# Mutating a nanobody against a bacterial DUF6876 domain

The surface covered by the binder, a 113-residue nanobody, spanned a helical stretch and the neighbouring strands and loops of a bacterial DUF6876 domain-containing protein. All structures and effects were computed, each effect by comparing predicted interfaces, and none was measured.

Target sequence: MEQKEQLTPTQILNSLHGFIGSEQFYRIYPNVIITEGVKFLCDQANCFWLIDCIYSYQTIKKVAVETFQVIDLTVDLANHTGLIVVTDGNEVELMRQELEFTDFPLSQIRLYYTDSTVLLPREY

Starting nanobody: QVQLQESGGGLVQPGGSLRLSCAASGTTVSRNLMGWYRQAPGKERELVASILSDGEPNYAESVEGRFTISRDNVKNTLYLQMNSLKPEDTAMYYCRDITRGSWGQGTQVTVSS

Predicted structure:
Amino acid sequence: MEQKEQLTPTQILNSLHGFIGSEQFYRIYPNVIITEGVKFLCDQANCFWLIDCIYSYQTIKKVAVETFQVIDLTVDLANHTGLIVVTDGNEVELMRQELEFTDFPLSQIRLYYTDSTVLLPREY
Amino acid sequence: QVQLQESGGGLVQPGGSLRLSCAASGTTVSRNLMGWYRQAPGKERELVASILSDGEPNYAESVEGRFTISRDNVKNTLYLQMNSLKPEDTAMYYCRDITRGSWGQGTQVTVSS
Repeated sequence: MEQKEQLTPTQILNSLHGFIGSEQFYRIYPNVIITEGVKFLCDQANCFWLIDCIYSYQTIKKVAVETFQVIDLTVDLANHTGLIVVTDGNEVELMRQELEFTDFPLSQIRLYYTDSTVLLPREY
Repeated sequence: QVQLQESGGGLVQPGGSLRLSCAASGTTVSRNLMGWYRQAPGKERELVASILSDGEPNYAESVEGRFTISRDNVKNTLYLQMNSLKPEDTAMYYCRDITRGSWGQGTQVTVSS
């Protein structure tokens, strides 16, 4: 599976299903740790910038006070535009950020942020 | 293709002010998440301020009330107004297009009596 360095979007999605927990964690910022599954996503989709975005959102007071955050990225693959929406665990929108340009290869991805850790939903 | 050029750094006394500028090309400052980071010698890089595409500014607690991030959409330029500067604000300051992952080259700010 990991013999190719350039996975297709479908191959990335299929591989993500295999991350159902994490034994190793990687600290990107003092308050942002990522799981094995998130690291895989960032390596394959070249999306460490998304981790940097999540880090920056923690300076937004109404985001920072929520102990469980849902980060949804949706991408218009044809036009290379995107939208990040952060909600709490009850679908209440905390903030949003339009992306003028993104080459993120998937039409959508959902991440959780809790306990200073960014995780895939299946790793929660 | 994104280019970010900072200017406005320098030596200033404690309590003084500086205004940093970041001229951008290859990206539109009003349509992306833009920010200022800083890195002091021997320390990790830290986010100082960011401005969302809708214009909402956000600040690290260490600078809130003293620094103001803003932009000029006509000039495609990001600014950081730094007031009430302290020695601990001494660092290299970087402009960043966070959503594109692009960095400027940095401008040095030194606060010394």

Residues were numbered sequentially along each chain, without an antibody numbering scheme. At the start, the binder's CDR1 reached target E100 and C53, CDR2 lay against the target's Q97 strand, T59 and I60, and CDR3 met target D52, C53, L99 and F101. Every mutation was in the binder, and each mutant was compared with the reference, the best design up to that point.

## 1. T27R, L33S and N58I

With T27R, L33S and N58I, predicted binding worsened sharply. Binder T27 had only grazed target E100, but L33 had packed on target C53 and Q97, and N58 on target T59 and I60. Serine offers much less packing surface than leucine, a possible cost. The mutant could not be placed reliably, however, so its contacts were unknown.

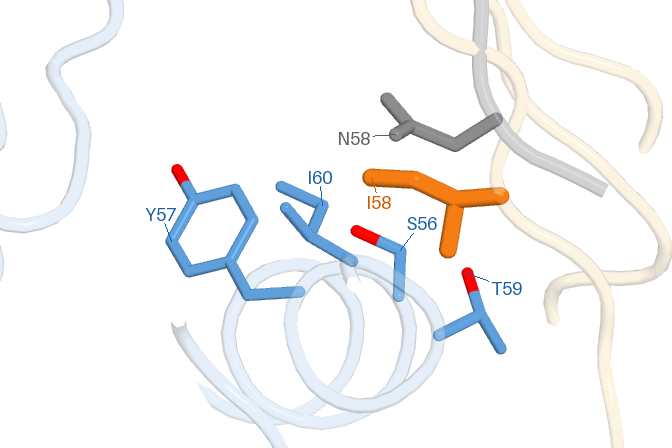
N58I beside target S56, Y57, T59 and I60, with the old side chain in gray, the new one in orange and target residues in blue. Dashes in these pictures mark polar contacts in a single prediction; a bond that most other predictions lack is treated as absent in the text.

## 2. N58V, Y59H and R96F

Given N58V, Y59H and R96F, predicted binding dropped steeply. The two CDR2 positions had faced target T59, while binder R96 in CDR3 had formed a salt bridge with target D52. Phenylalanine cannot pair with a carboxylate in that way, which may have contributed, although no dependable binding geometry emerged.

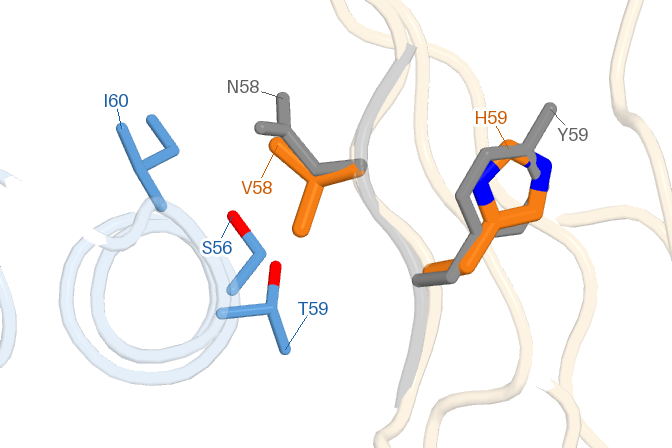
N58V and Y59H, laid onto the earlier design's pose, near target S56, T59 and I60.

## 3. S53R and Y59T

The complex bearing S53R and Y59T was predicted to be looser than the reference. In CDR2, arginine exchanged the serine's hydrogen bonds to target Q97 for a salt bridge with target E98, while binder position 59 stayed marginal. Binder L33 also lost its packing on Q97, and T28 its backbone bond to target E100. The new charge pair apparently did not repay these losses.

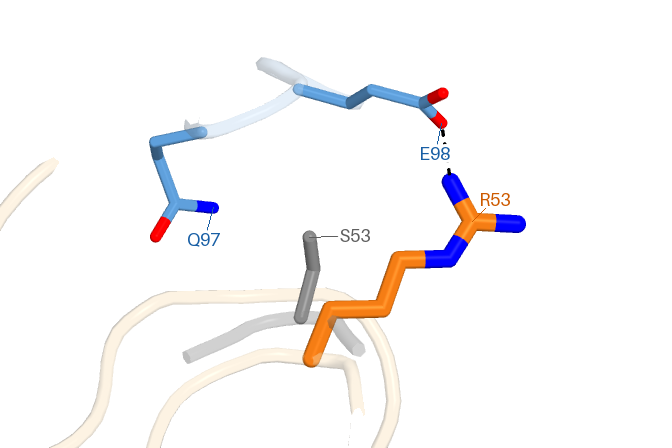
S53R beside target Q97 and E98.

## 4. S53L, N58M and R96E

Once given S53L, N58M and R96E, the binder was expected to bind far worse. Leucine gave up the hydrogen bonds to target Q97, methionine kept target T59 but lost I60, and glutamate set a negative charge beside target D52. Binder T28 also lost its bonds to target E100. Charge repulsion was a plausible cause, though it was not isolated.

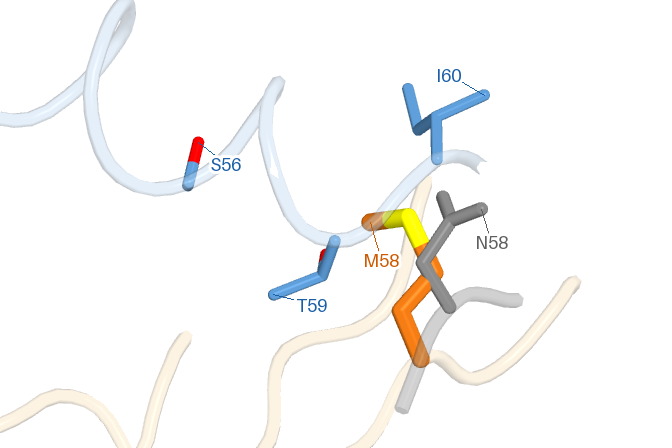
N58M near target S56, T59 and I60.

## 5. T28S and R100L

With T28S and R100L, the computed verdict on binding was much worse. Binder T28 in CDR1 had hydrogen-bonded to target E100, and binder R100 in CDR3 had rested on target F101, whose aromatic ring can suit an arginine. The mutant's placement was too uncertain to show which change mattered.

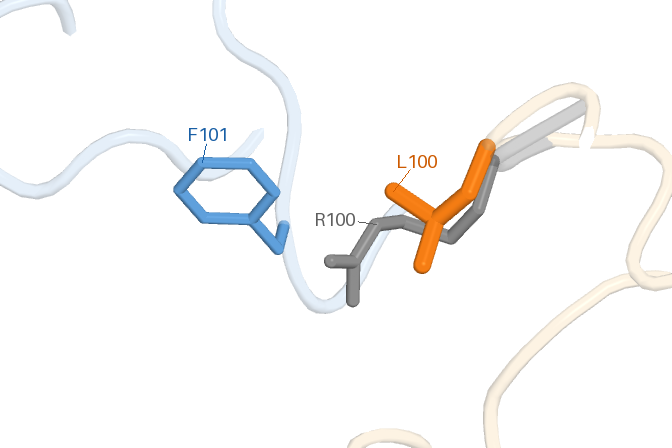
R100L beside target F101.

## 6. L52P, N58P and I98L

Given L52P, N58P and I98L, modelled binding fell heavily. Binder L52 had packed on target I60 and M95, N58 on target T59 and I60, and I98 on target D52 and C53. Two prolines, which restrict the backbone and remove its amide hydrogens, could have distorted CDR2, but there was no trustworthy structure in which to check this.

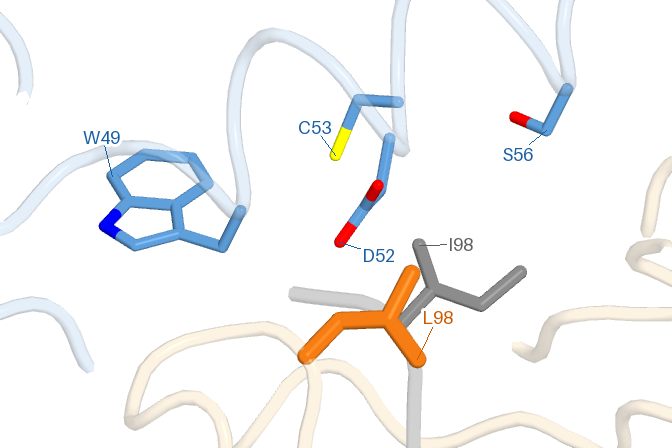
I98L among target W49, D52, C53 and S56.

## 7. L33H and G101R

The complex bearing L33H and G101R was predicted to be tighter than the reference. In CDR1, histidine kept the leucine's contact with target Q97 and exchanged target C53 for Y57, a polar, aromatic setting that plausibly suited its ring. In CDR3, glycine had scarcely reached target W49, whereas arginine packed on target N46, hydrogen-bonded to its backbone and formed a salt bridge with target D103. Either mutation could have supplied the gain, and both entered the reference.

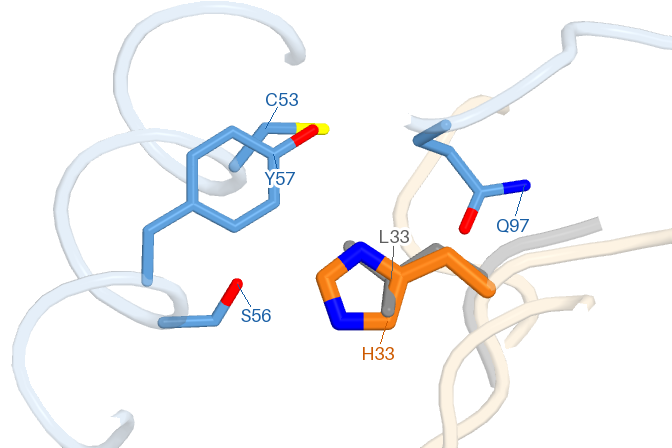
L33H among target C53, S56, Y57 and Q97.

## 8. N58H and T99Y

With N58H and T99Y added, the binder was expected to bind worse. Histidine preserved the packing on target T59 and I60. In CDR3, tyrosine left the threonine's partners, target C53 and L99, to pack on target W49, F101 and T102 and hydrogen-bond to T102 and the D103 backbone. Some polar contacts appeared elsewhere, but binder T28 and N32 lost their bonds to target E100, suggesting that the large ring shifted the binder.

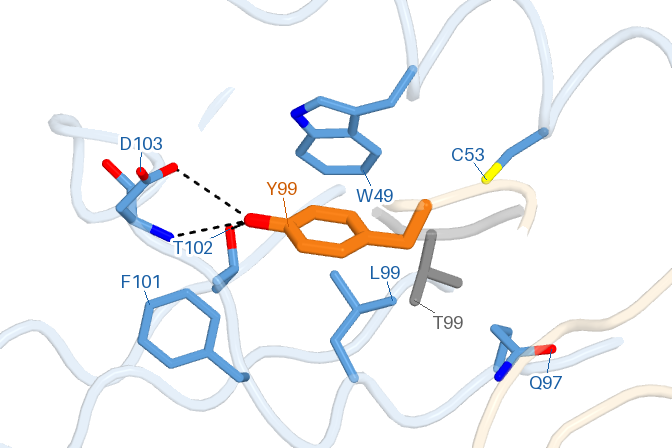
T99Y near target W49, L99, F101, T102 and D103.

## 9. R31N and H33S

With R31N and H33S, predicted binding worsened greatly. Asparagine replaced a salt bridge to target E100 with a hydrogen bond. Serine hydrogen-bonded to target Q97 but lost the histidine's packing on target Y57, and binder R101 lost its bond to target N46. The smaller CDR1 side chains may have filled the interface less well.

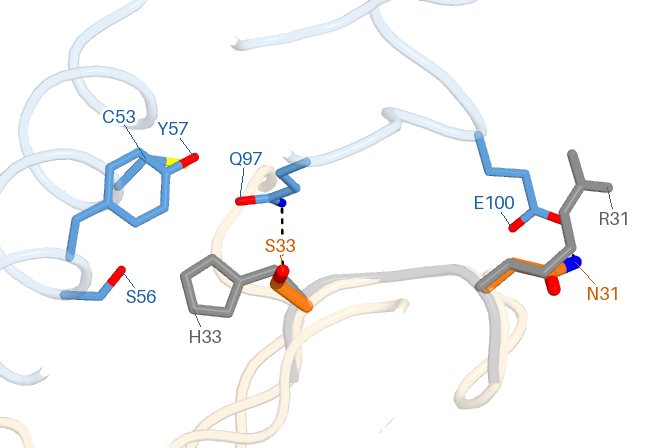
R31N and H33S near target Y57, Q97 and E100.

## 10. L52K and R100Y

Given L52K and R100Y, computed binding dropped sharply. Lysine put a charge where binder L52 had packed on the hydrophobic target I60, and tyrosine replaced the arginine lying on target F101. Burying that charge could have been costly, but the mutant's position on the target remained unresolved.

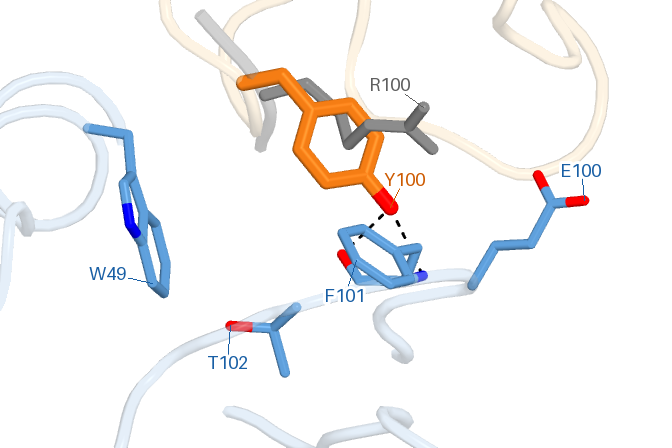
R100Y near target W49, E100, F101 and T102.

## 11. R96K

The complex bearing R96K was predicted to be far tighter than the reference. Lysine kept the salt bridge with target D52 without the arginine's packing against it. Binder H33 gained packing on target C53 and a hydrogen bond to Q97, and framework L47 gained a backbone hydrogen bond to target Y55. Binder T28 and R101 lost their hydrogen bonds to target E100 and N46, respectively. The slimmer cation probably let the binder settle more closely on the helix. This mutant became the reference.

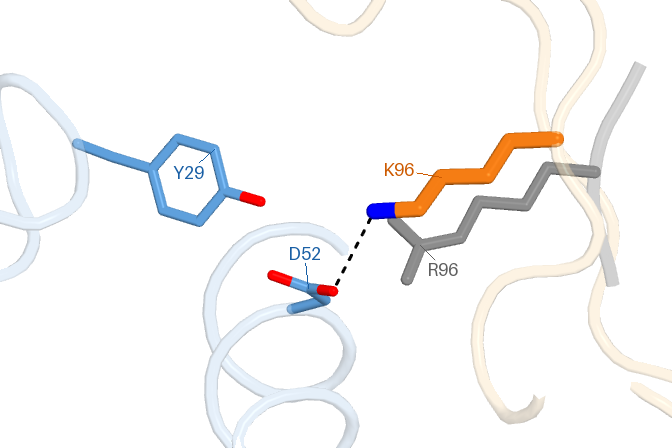
R96K beside target Y29 and D52.

## 12. R31K, T99V and R101N

Once given R31K, T99V and R101N, the binder was expected to bind better. Lysine still packed on target E100, though without the salt bridge, and valine, like threonine, packed on target W49. Asparagine relinquished the arginine's packing on target F48 and W49 and its salt bridge, by then with target D52. Framework Y37 gained packing on target Y29. A nonpolar valine may have suited the tryptophan, but the contacts did not readily explain the gain. All three mutations were carried forward.

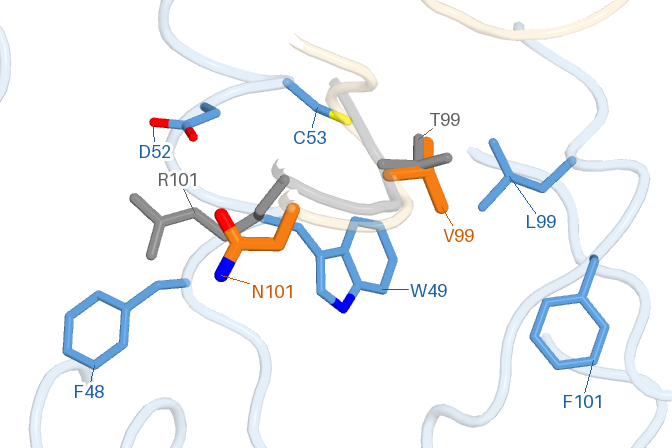
T99V and R101N near target F48, W49, D52 and L99.

## 13. L52F and R100W

With L52F and R100W, the predicted verdict on binding was worse. Phenylalanine added target I60 to the leucine's contacts with target Y57 and Q97, and tryptophan remained on target F101. However, binder S53 lost its packing on Q97 and its hydrogen bonds to target Q97 and E98. The bulkier neighbour may have pushed the serine off that strand.

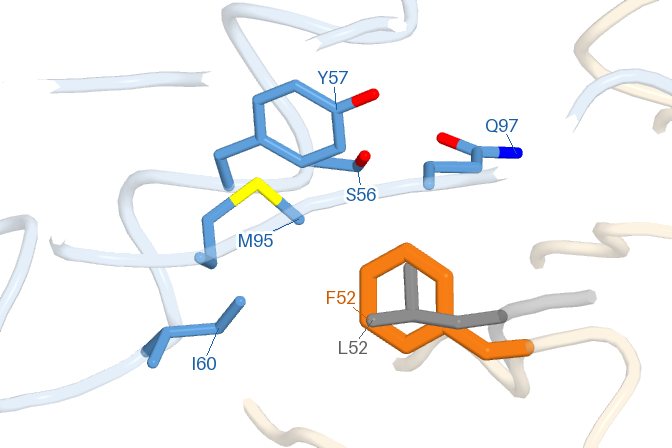
L52F among target Y57, I60, M95 and Q97.

## 14. H33L and K96R

Given the reversions H33L and K96R, predicted binding fell steeply. Histidine had packed on target C53, Y57 and Q97 and hydrogen-bonded to S56 and Q97, whereas leucine touched only C53. Arginine kept the salt bridge to target D52 and packed against it again. Binder Y37 lost target Y29 and Y55, and binder L47 lost its backbone bond to Y55, consistent with poorer seating of the framework.

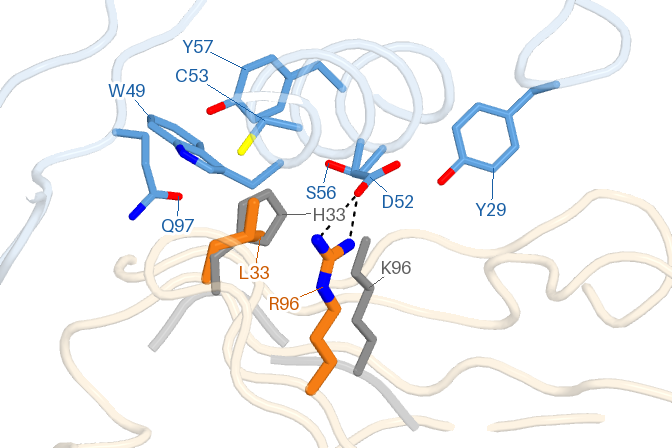
H33L and K96R near target D52, C53, S56, Y57 and Q97.

## 15. S53Y

The complex bearing S53Y was predicted to be looser than the reference. Tyrosine packed on target Q97 and E98 but lost the serine's hydrogen bonds to both, and binder L52 lost contact with Q97. This single mutation suggested that a large side chain here obstructed close hydrogen bonding to the strand.

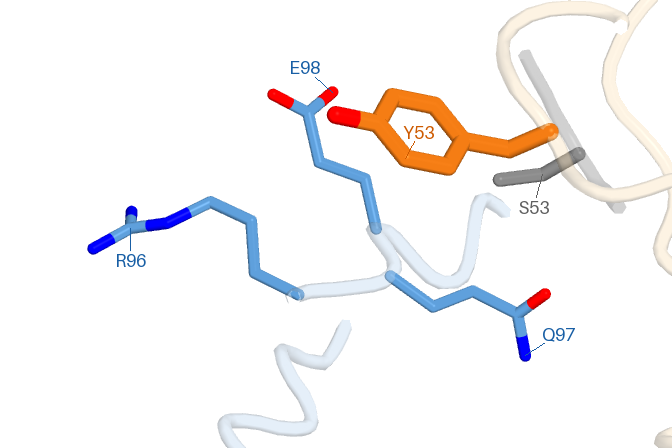
S53Y beside target R96, Q97 and E98.

## 16. S53T, K96R and I98Y

With S53T, K96R and I98Y, the binder was expected to bind worse. Threonine preserved the serine's contacts, arginine kept the salt bridge to target D52, and tyrosine added target S56 to the isoleucine's packing on D52 and C53. Binder K31 gained a salt bridge to target E100, while V99 lost target W49. These contacts explained little, though the earlier single mutation at binder position 96 made arginine a suspect.

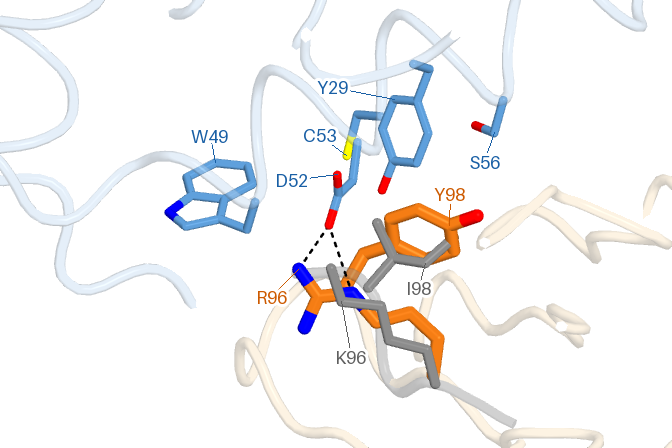
I98Y and K96R near target W49, D52, C53 and S56.

## The resulting design

The best design was mutant 12, which differed from the start by R31K, L33H, R96K, T99V and G101N. Its interface was modelled with confidence, and its predicted binding was far better than the starting nanobody's.

Final nanobody: QVQLQESGGGLVQPGGSLRLSCAASGTTVSKNHMGWYRQAPGKERELVASILSDGEPNYAESVEGRFTISRDNVKNTLYLQMNSLKPEDTAMYYCKDIVRNSWGQGTQVTVSS

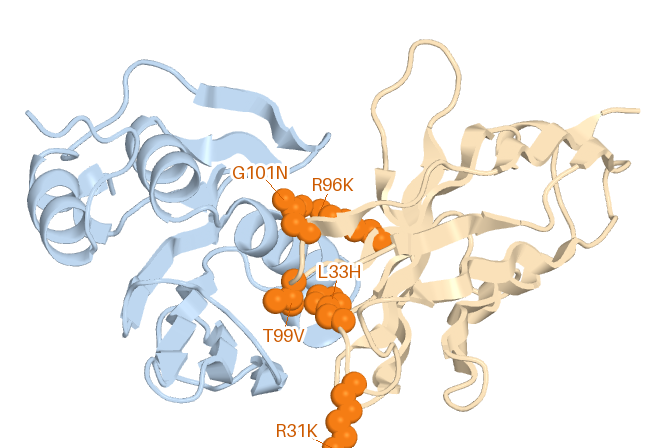
The whole final complex, with the target in pale blue, the binder in pale orange and the side chains that differ from the start as orange spheres.

## What the predictions favored

The predictions favored a positive charge at binder position 96 facing target D52, with lysine clearly preferred to arginine. At binder position 53 they favored a small serine that hydrogen-bonded to target Q97 and E98. Histidine at binder position 33, though never tested alone, combined ring packing and hydrogen bonding between the target's helix and strand.

Around this core, the favored design set binder L52 on target Y57 and Q97, I98 on target D52 and C53, and V99 on target W49. Framework Y37 and L47 covered target Y55. Binder N58 on target T59 and I60, and binder R100 on target F101, were replaced only in combinations, all of which fared worse.

The predictions argued against bulk at binder position 53 and, less directly, against an acidic or uncharged residue at 96, serine at 33, proline, lysine or phenylalanine at 52, and large aromatics in CDR3. Extra salt bridges at the rim were no guarantee of better predicted binding, and a close fit to the target's helix and Q97 strand appeared to matter more.